# Side-chain replacements in a minibinder against a bacterial DUF3037 protein

The starting design is a 64-residue minibinder with a short loop joining its first two helices. The modelling finds no convincing way to seat it on its target, a bacterial DUF3037 domain-containing protein.

Target: MPAPSSYDYAVIRLVPSVERGECINVGVILYCRTRRFLGVLTQLDSQRVLTLAPDIDLDAIREHLDTLMLISSGDPAVGSLSQLSQPERFHWLVSPRSTIIQISPVHSGLCTDPEAALQHLLKTMVPVTSAQAISSRSEYR

Starting design: DLFKEFFKAFLKLAAKSKSIRSIEFYREFVKDMAERMGTPEAYELFKEAEKHFEKLLEKLRKRQ

Computed backbone of the complex, before any changes:
């Protein structure tokens, strides 16, 4: 049997008030070097978000999440960042920021299929109340 | 001059946005890149990009 591959992941968090630190998980970033996989899944449950932060700009949140997904896939819309290697783009994605979209500490795991691991992490880390659109961008290289 | 192309790409994304928060977020991406480069040339490029971000923000603030 092939050996499992190590992966790194982080959770994407919506933090409406940085001072209070209350947050909702809204996505997962996963990088698996040996499988040359970098992927992002996001799931924005607008009902949960508006309950926590009624005045939040949901369109701005979606644009920020879309930018993270463009970076993960190496989309030309992010300019020269799209030309960086997967580990460099992962480093960008998980860098600390002082905005309302933040990234958790990086954690590690083992998998044989990084895409399946990413989907499993989304289900585990990002609960939803109802059917919500799942957004994804990923890159095998 | 790949870093100049990067700054232009994020300015293009910001120009499509109608949200002040989104433009501020794109500015943060450009700022992070310049800080990681850490060179005087990178800071000059960031200063030029920031002028463009501020123009975009002023236009949206006038509409509100």
């Amino acid at each position: 049997m092939p050996a499992p591959s190590s992966y790194d992941y982080a959770v994407i968090r919506l933090v409406p008030s940085v001072e209070r630190g209350e947050c909702i998980n809204v996505g997962v970033i996963l990088y698996c070097r040996t499988r040359r996989f970098l992927g992002v899944l996001t799931q924005l449950d607008s009902q949960r978000v508006l309950t926590l932060a009624p005045d939040i700009d949901l369109d701005a949140i979606r644009e920020h999440l879309d930018t993270l997904m463009l970076i993960s896939s190496g989309d030309p819309a992010v300019g020269s960042l799209s030309q960086l290697s997967q580990p460099e783009r992962f480093h960008w994605l998980v860098s600390p920021r002082s905005t309302i979209i933040q990234i958790s500490p990086v954690h590690s795991g083992l998998c044989t299929d990084p895409e399946a691991a990413l989907q499993h992490l989304l289900k585990t880390m990002v609960p939803v109340t109802s059917a919500q659109a799942i957004s994804s961008r990923s890159e095998y290289r | 001059d790949l870093f100049k192309e990067f700054f232009k790409a994020f300015l293009k994304l910001a120009a499509k946005s109608k949200s002040i928060r989104s433009i501020e977020f794109y500015r943060e991406f450009v700022k992070d890149m310049a800080e990681r480069m850490g060179t005087p040339e990178a800071y000059e490029l960031f200063k030029e990009a920031e002028k463009h971000f501020e123009k975009l923000l002023e236009k949206l603030r006038k509409r509100q």

All structures and outcomes here are computed predictions, and none has been checked at the bench.

## Phe25Leu

The first design puts leucine in place of Phe25, on the binder's second helix, where no contacts can yet be assigned. Swapped into the starting design, Phe25Leu greatly boosts predicted binding. The binder now settles, with Leu25 against target Ala60, His64 and Ile100, in a niche that probably fits leucine better than a rigid ring. This becomes the best design so far.

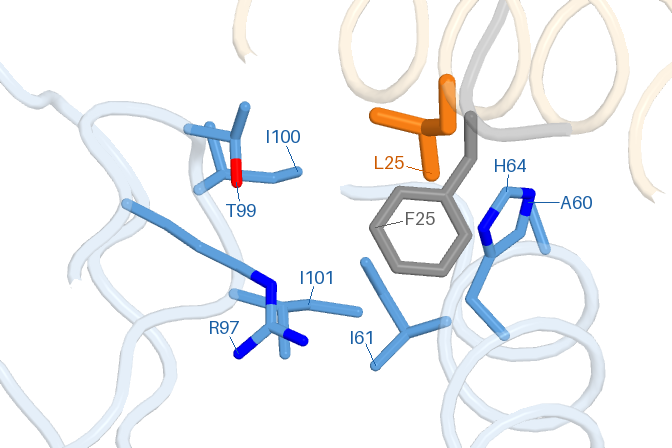
Phe25Leu, with the old side chain in gray, the new one in orange and target residues, including Ala60, His64 and Ile100, in blue. These views use one predicted model apiece and draw its polar contacts as dashes; the text follows the consensus of the predictions, so the two can differ.

## Ser22Ala

Binder Ser22, early in the second helix, rests on target Ala60 and hydrogen-bonds to Glu63 and His64. Ser22Ala weakens modelled binding. Alanine keeps the Ala60 contact and a main-chain bond to His64, but the hydroxyl's bonds are gone. A new bond from binder Tyr26's backbone to His64 apparently cannot compensate, and serine stays.

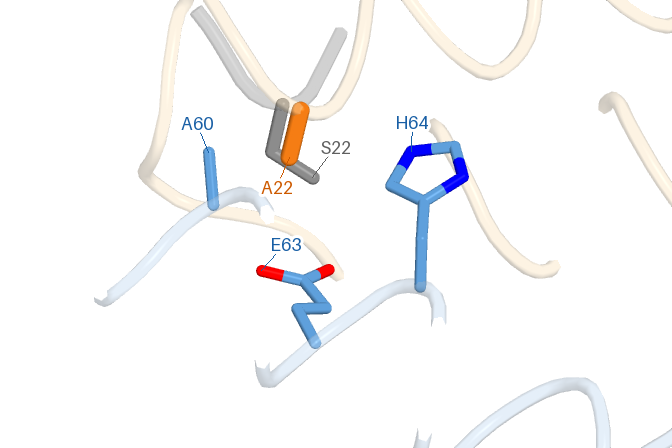
Ser22Ala beside target Ala60, Glu63 and His64.

## Phe6Met and Ser22Ala

This design pairs Ser22Ala with methionine at Phe6, a first-helix residue lying against target Leu81 and Trp92. Binding drops, according to the model. Methionine reaches both of the ring's partners, while Ala22 again lacks the hydroxyl bonds. That loss could suffice, so methionine's share is unclear.

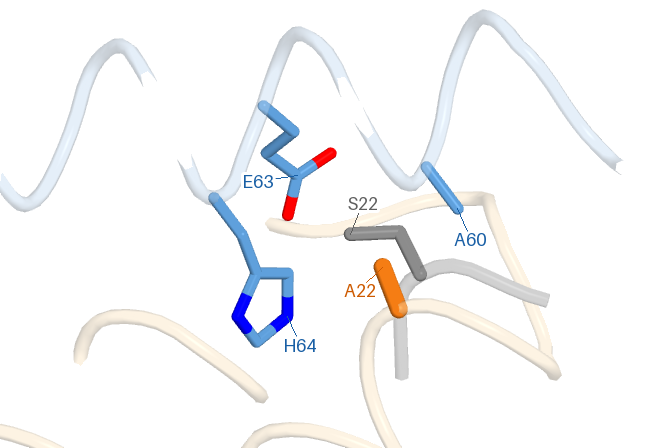
The pair's Ser22Ala replacement, with target Ala60, Glu63 and His64.

## Ala9Asp

Ala9, on the binder's first helix, touches target Leu81. Should Ala9Asp be adopted, the target is expected to be held more weakly. The aspartate leaves Leu81 for target Val78 and Gly79 and bonds to the Ser80 backbone. A carboxylate is probably a poor substitute for a methyl group beside leucine.

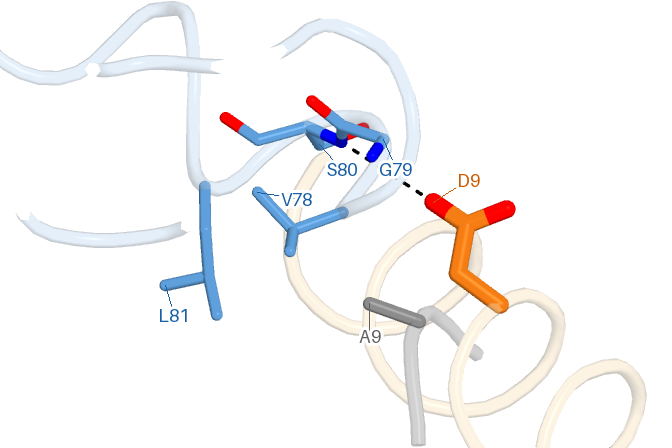
Ala9Asp with target Val78, Gly79, Ser80 and Leu81.

## Glu5Lys and Asp32Gly

On the binder's first helix, Glu5 hydrogen-bonds to target Ser80; on the second, Asp32 bonds to target Ser98 and touches Thr99. The model estimates that Glu5Lys with Asp32Gly diminishes binding. Lys5 meets Ser80 without bonding, and Gly32 makes no lasting contact. Each helix gives up a polar anchor, and either loss could matter.

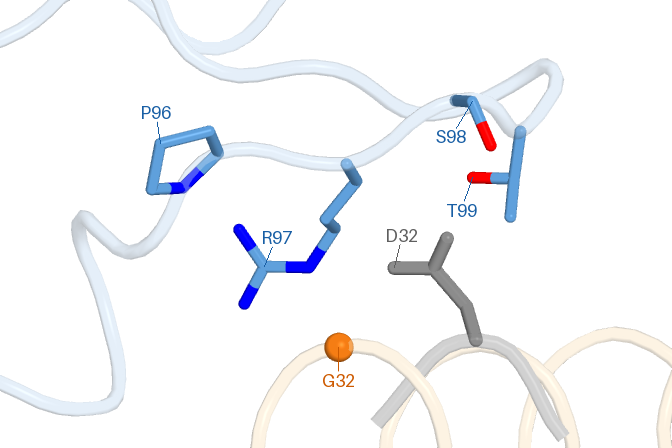
Asp32Gly opposite the target loop from Pro96 to Thr99.

## Ser19Arg and Asp32Gly

Here Asp32Gly accompanies arginine at Ser19, a binder loop residue that only grazes target Asp57 and Ala60. Introduced into the best design so far, the pair severely impairs predicted binding. Arg19 forms salt bridges with target Asp57 and Asp59, but Gly32 lets go of Ser98 and Thr99. The bridges look favorable, making glycine the likelier cause.

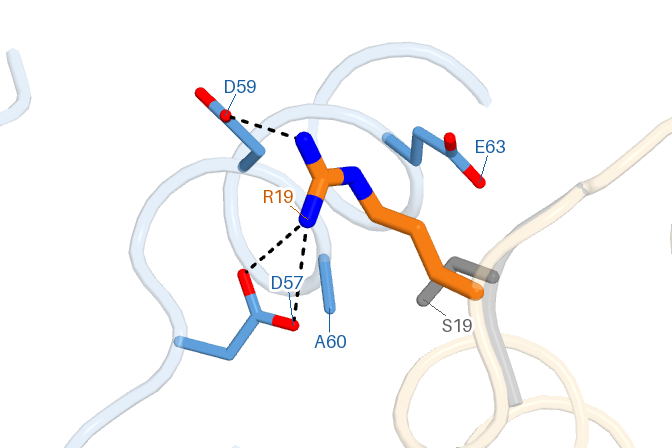
Ser19Arg near target Asp57, Asp59 and Ala60.

## Glu28Arg and Asp32Glu

Binder Glu28 brushes target Thr99, one helical turn from Asp32 and its bond to target Ser98. Glu28Arg with Asp32Glu greatly weakens modelled binding. The binder no longer has a reliable placement, so contacts cannot tell us whether the charge reversal or the longer acid is responsible.

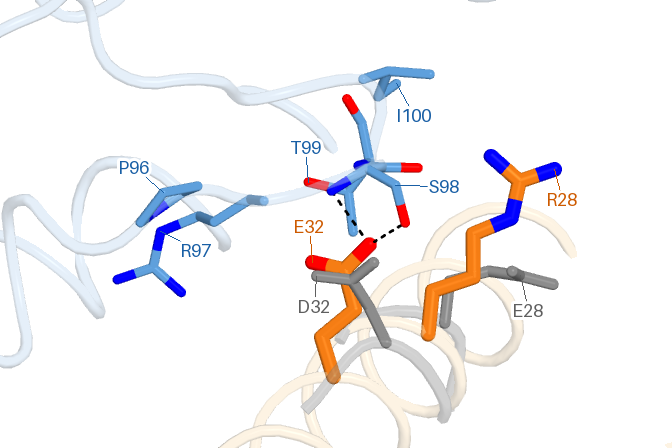
Glu28Arg and Asp32Glu with target residues Pro96 to Ile100.

## Leu11Val and Ser19Arg

Leu11, on the binder's first helix, has no persistent target contact, and Ser19 only skims the surface. With Leu11Val and Ser19Arg, computed binding rises, and both are carried forward. Arg19 again bridges target Asp57 and Asp59, this time with binder Asp32 retained. Val11 stays off the interface, so charge pairing is the likely benefit, although valine may contribute indirectly.

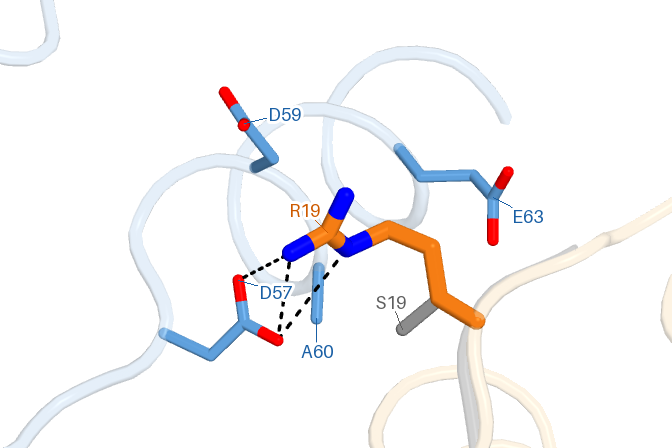
Ser19Arg with target Asp57, Asp59, Ala60 and Glu63.

## Leu2Arg and Asp32Gly

Near the binder's N-terminus, Leu2 leans on target Leu84, while Asp32 now bonds to the backbone of target Ser98. With Leu2Arg and Asp32Gly, the target is predicted to be held far more weakly. Arg2 keeps Leu84 and adds a salt bridge to target Glu88, but Gly32 scarcely reaches target Pro96, and binder Arg36 loses target Arg97 and Ser98. Loosening that loop seems to outweigh the new bridge.

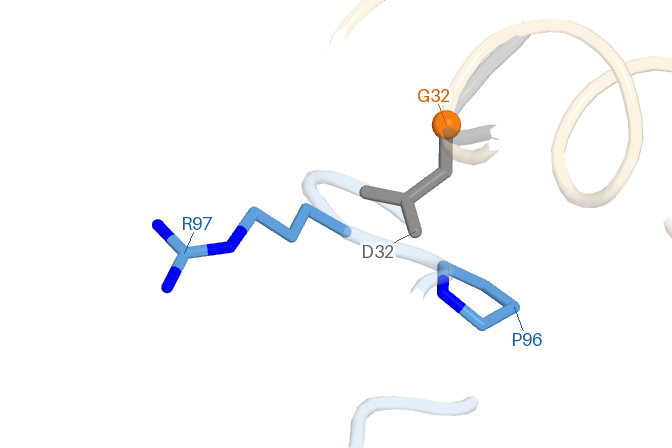
Asp32Gly near target Pro96 and Arg97, with the old binder laid onto the new pose.

## Ser22Gln and Arg36Asp

Binder Ser22 bonds to target Glu63 and His64; farther along the same helix, Arg36 lies against target Pro96 and Arg97, bonding to the Pro96 backbone and Ser98. By the model's estimate, Ser22Gln with Arg36Asp sharply diminishes binding. No dependable arrangement of the complex remains, perhaps because two anchors of this helix are disturbed at once.

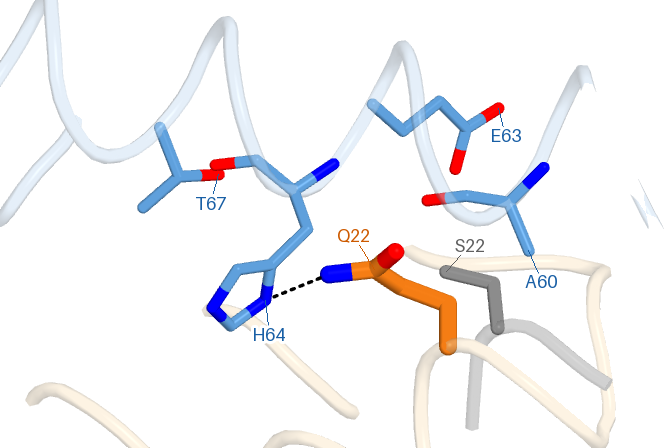
Ser22Gln with target Ala60, Glu63, His64 and Thr67.

## Asp32Gly

Now binder Asp32, which holds target Ser98 and Thr99, is replaced alone. Placed in the best design so far, Asp32Gly badly impairs predicted binding. Glycine has no steady partner, and binder Arg36 loses its bond to target Pro96. This replacement is therefore costly by itself, probably through lost loop contacts and perhaps a more flexible helix.

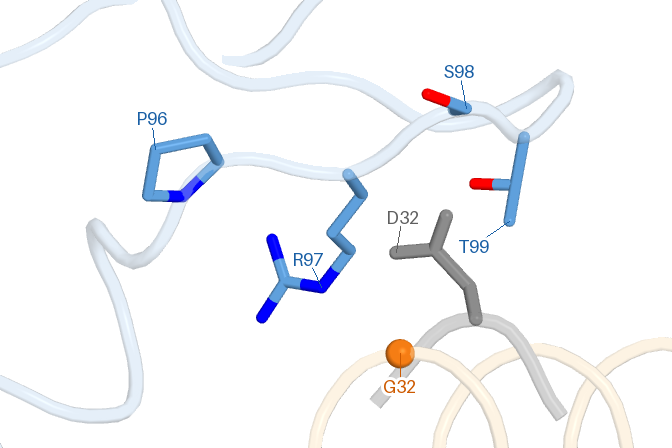
Asp32Gly with target Pro96, Arg97, Ser98 and Thr99.

## Phe10Leu

Phe10, on the binder's first helix, spans target Ile71 and Trp92. Phe10Leu weakens computed binding. Leucine loses Ile71 and hardly reaches Trp92, suggesting that this position needs the ring's reach as well as its hydrophobicity.

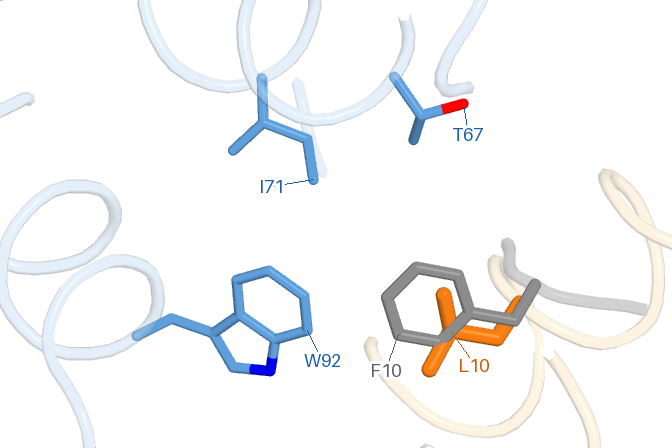
Phe10Leu among target Thr67, Ile71 and Trp92.

## Ala9Asp in the Arg19 background

Binder Ala9 still sits against target Leu81. When Ala9Asp is tried here, modelled binding falls steeply. Asp9 gives up Leu81 and bonds to target Ser80, while binder Glu5 loses its own Ser80 bond and binder Leu2 and Phe10 lose hydrophobic contacts. The charge appears to unsettle the first helix's fit.

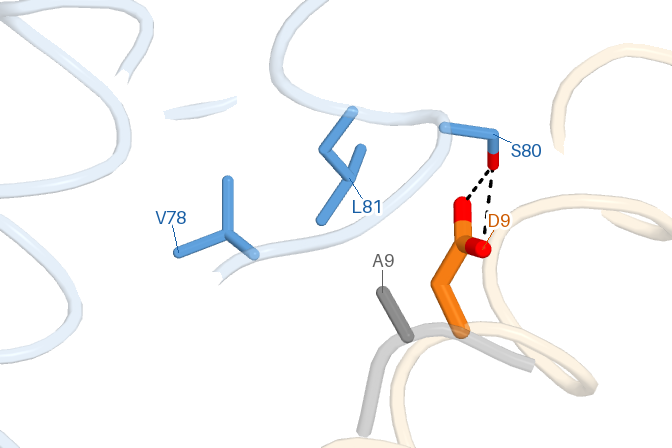
Ala9Asp beside target Val78, Ser80 and Leu81.

## Asp32Tyr and Arg36Asp

Binder Asp32 and Arg36 together grip the target loop from Pro96 to Thr99. Should Asp32Tyr and Arg36Asp be adopted, the expected hold on the target is much weaker. Tyr32 bonds to the backbone of Pro96 and Arg97, but Asp36 finds no lasting partner. Aspartate is short and cannot donate arginine's hydrogen bonds, a plausible cause, though tyrosine may share the blame.

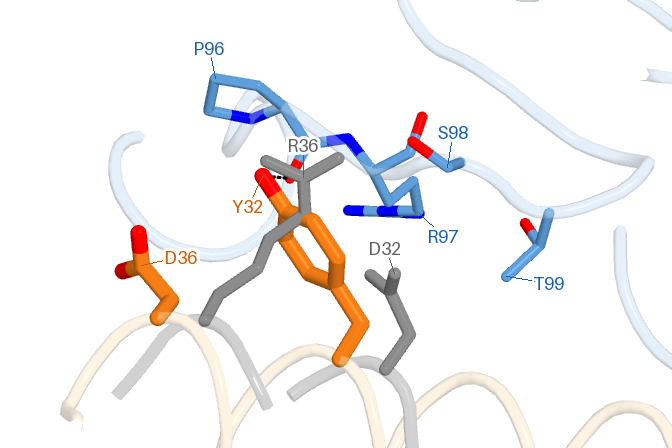
Asp32Tyr and Arg36Asp along target residues Pro96 to Thr99.

## Phe6Ala

The ring of binder Phe6 now nestles among target Leu81, Leu84 and Trp92. The model estimates that Phe6Ala greatly diminishes binding. Alanine reaches only Leu81, presumably leaving much of this hydrophobic patch uncovered.

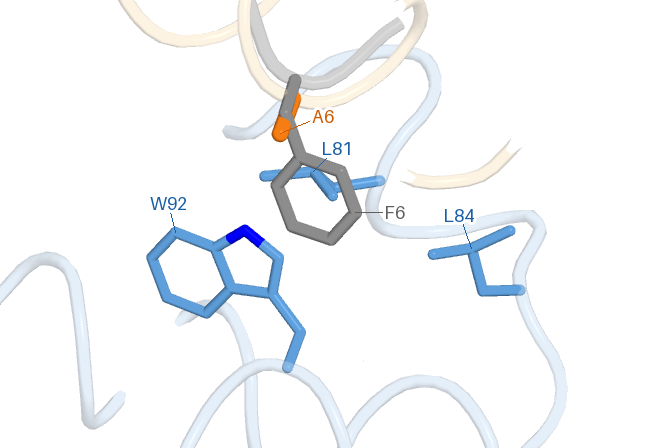
Phe6Ala with target Leu81, Leu84 and Trp92.

## Phe3Tyr and Arg21Ser

Binder Phe3, on the first helix, makes no steady target contact, while Arg21, early in the second, lies against target Asp57 and Ala60. Swapped into the best design so far, Phe3Tyr and Arg21Ser boost predicted binding, and both are kept. Ser21 hydrogen-bonds to Asp57, which arginine merely touched, and Tyr3 remains off the target. The new bond may explain the gain, but neither replacement is tried alone.

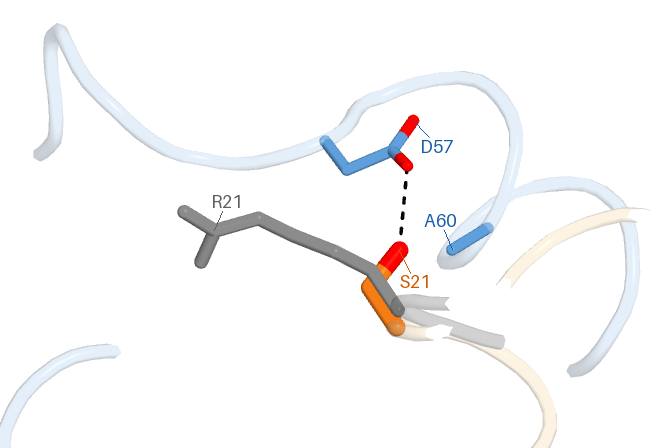
Arg21Ser beside target Asp57 and Ala60.

## Ala9Asp and Ser22Ala

In the updated binder, Ala9 still touches target Leu81, and Ser22 bonds to target Glu63 and His64. Ala9Asp with Ser22Ala weakens modelled binding. Asp9 trades Leu81 for target Gly79 and Ser80, and Ala22 lacks the hydroxyl bonds. Each was unfavorable alone, so both probably contribute.

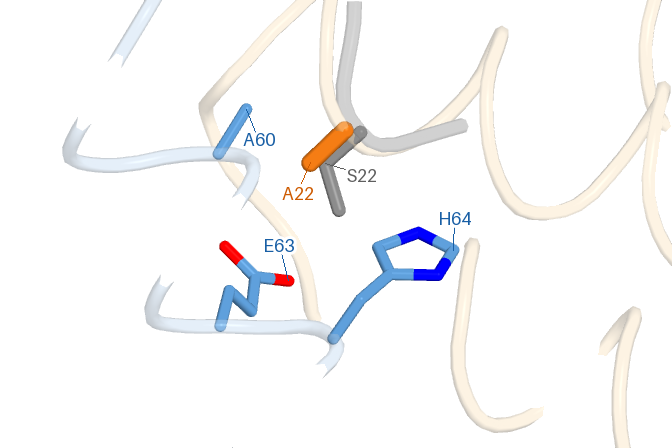
Ser22Ala facing target Ala60, Glu63 and His64.

## Phe6Met and Ser22Ala in the Ser21 background

This design again replaces binder Phe6, set among target Leu81, Leu84 and Trp92, together with the hydrogen-bonding Ser22. With Phe6Met and Ser22Ala, computed binding drops sharply. Met6 misses Leu84, and Ala22 loses even its main-chain bond to target His64. Both helices seem to loosen, and neither replacement is kept.

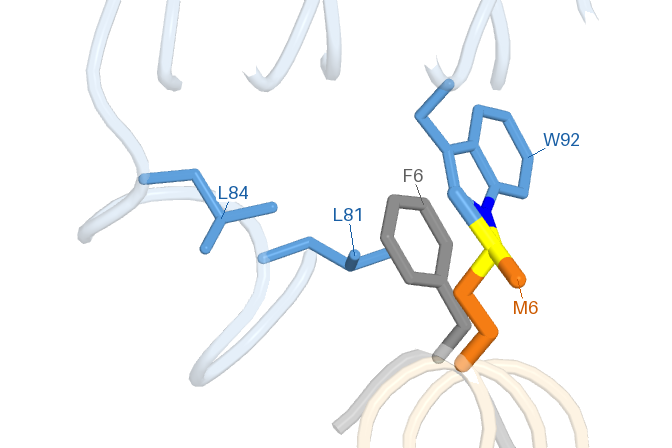
Phe6Met among target Leu81, Leu84 and Trp92.

## The final design and what the target wants

The best design overall carries Phe3Tyr, Leu11Val, Ser19Arg, Arg21Ser and Phe25Leu. It has a confidently modelled interface and is predicted to bind far better than the start.

Final design: DLYKEFFKAFVKLAAKSKRISSIELYREFVKDMAERMGTPEAYELFKEAEKHFEKLLEKLRKRQ

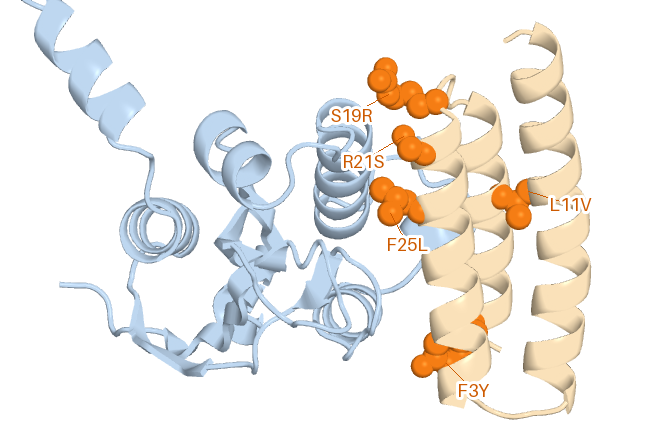
The final complex, with the target pale blue, the binder pale orange and side chains that differ from the start as orange spheres.

The predictions favor a hydrophobic center with carefully sized side chains. Phenylalanines at binder positions 6 and 10 cover target Ile71, Leu81, Leu84 and Trp92, with a small, nonpolar alanine at position 9 beside Leu81. Position 25 prefers leucine to phenylalanine against target His64 and Ile100. Binder Phe29 and Met33 also meet Trp92, though neither is varied.

Around that center, the predictions favor polar anchors. Binder Ser22 bonds to target Glu63 and His64, and binder Asp32 and Arg36 hold the target's Pro96 to Thr99 loop. Binder Arg19 and Ser21 appear to suit the acidic patch around target Asp57, although each arrives with another replacement.

The changes to avoid are an acid at binder position 9, smaller side chains at 6 or 10, loss of the hydroxyl at 22 and glycine at 32. Aspartate at 36 is also suspect, though seen only in pairs. In these models, a new salt bridge elsewhere does not make up for releasing the target loop held by Asp32.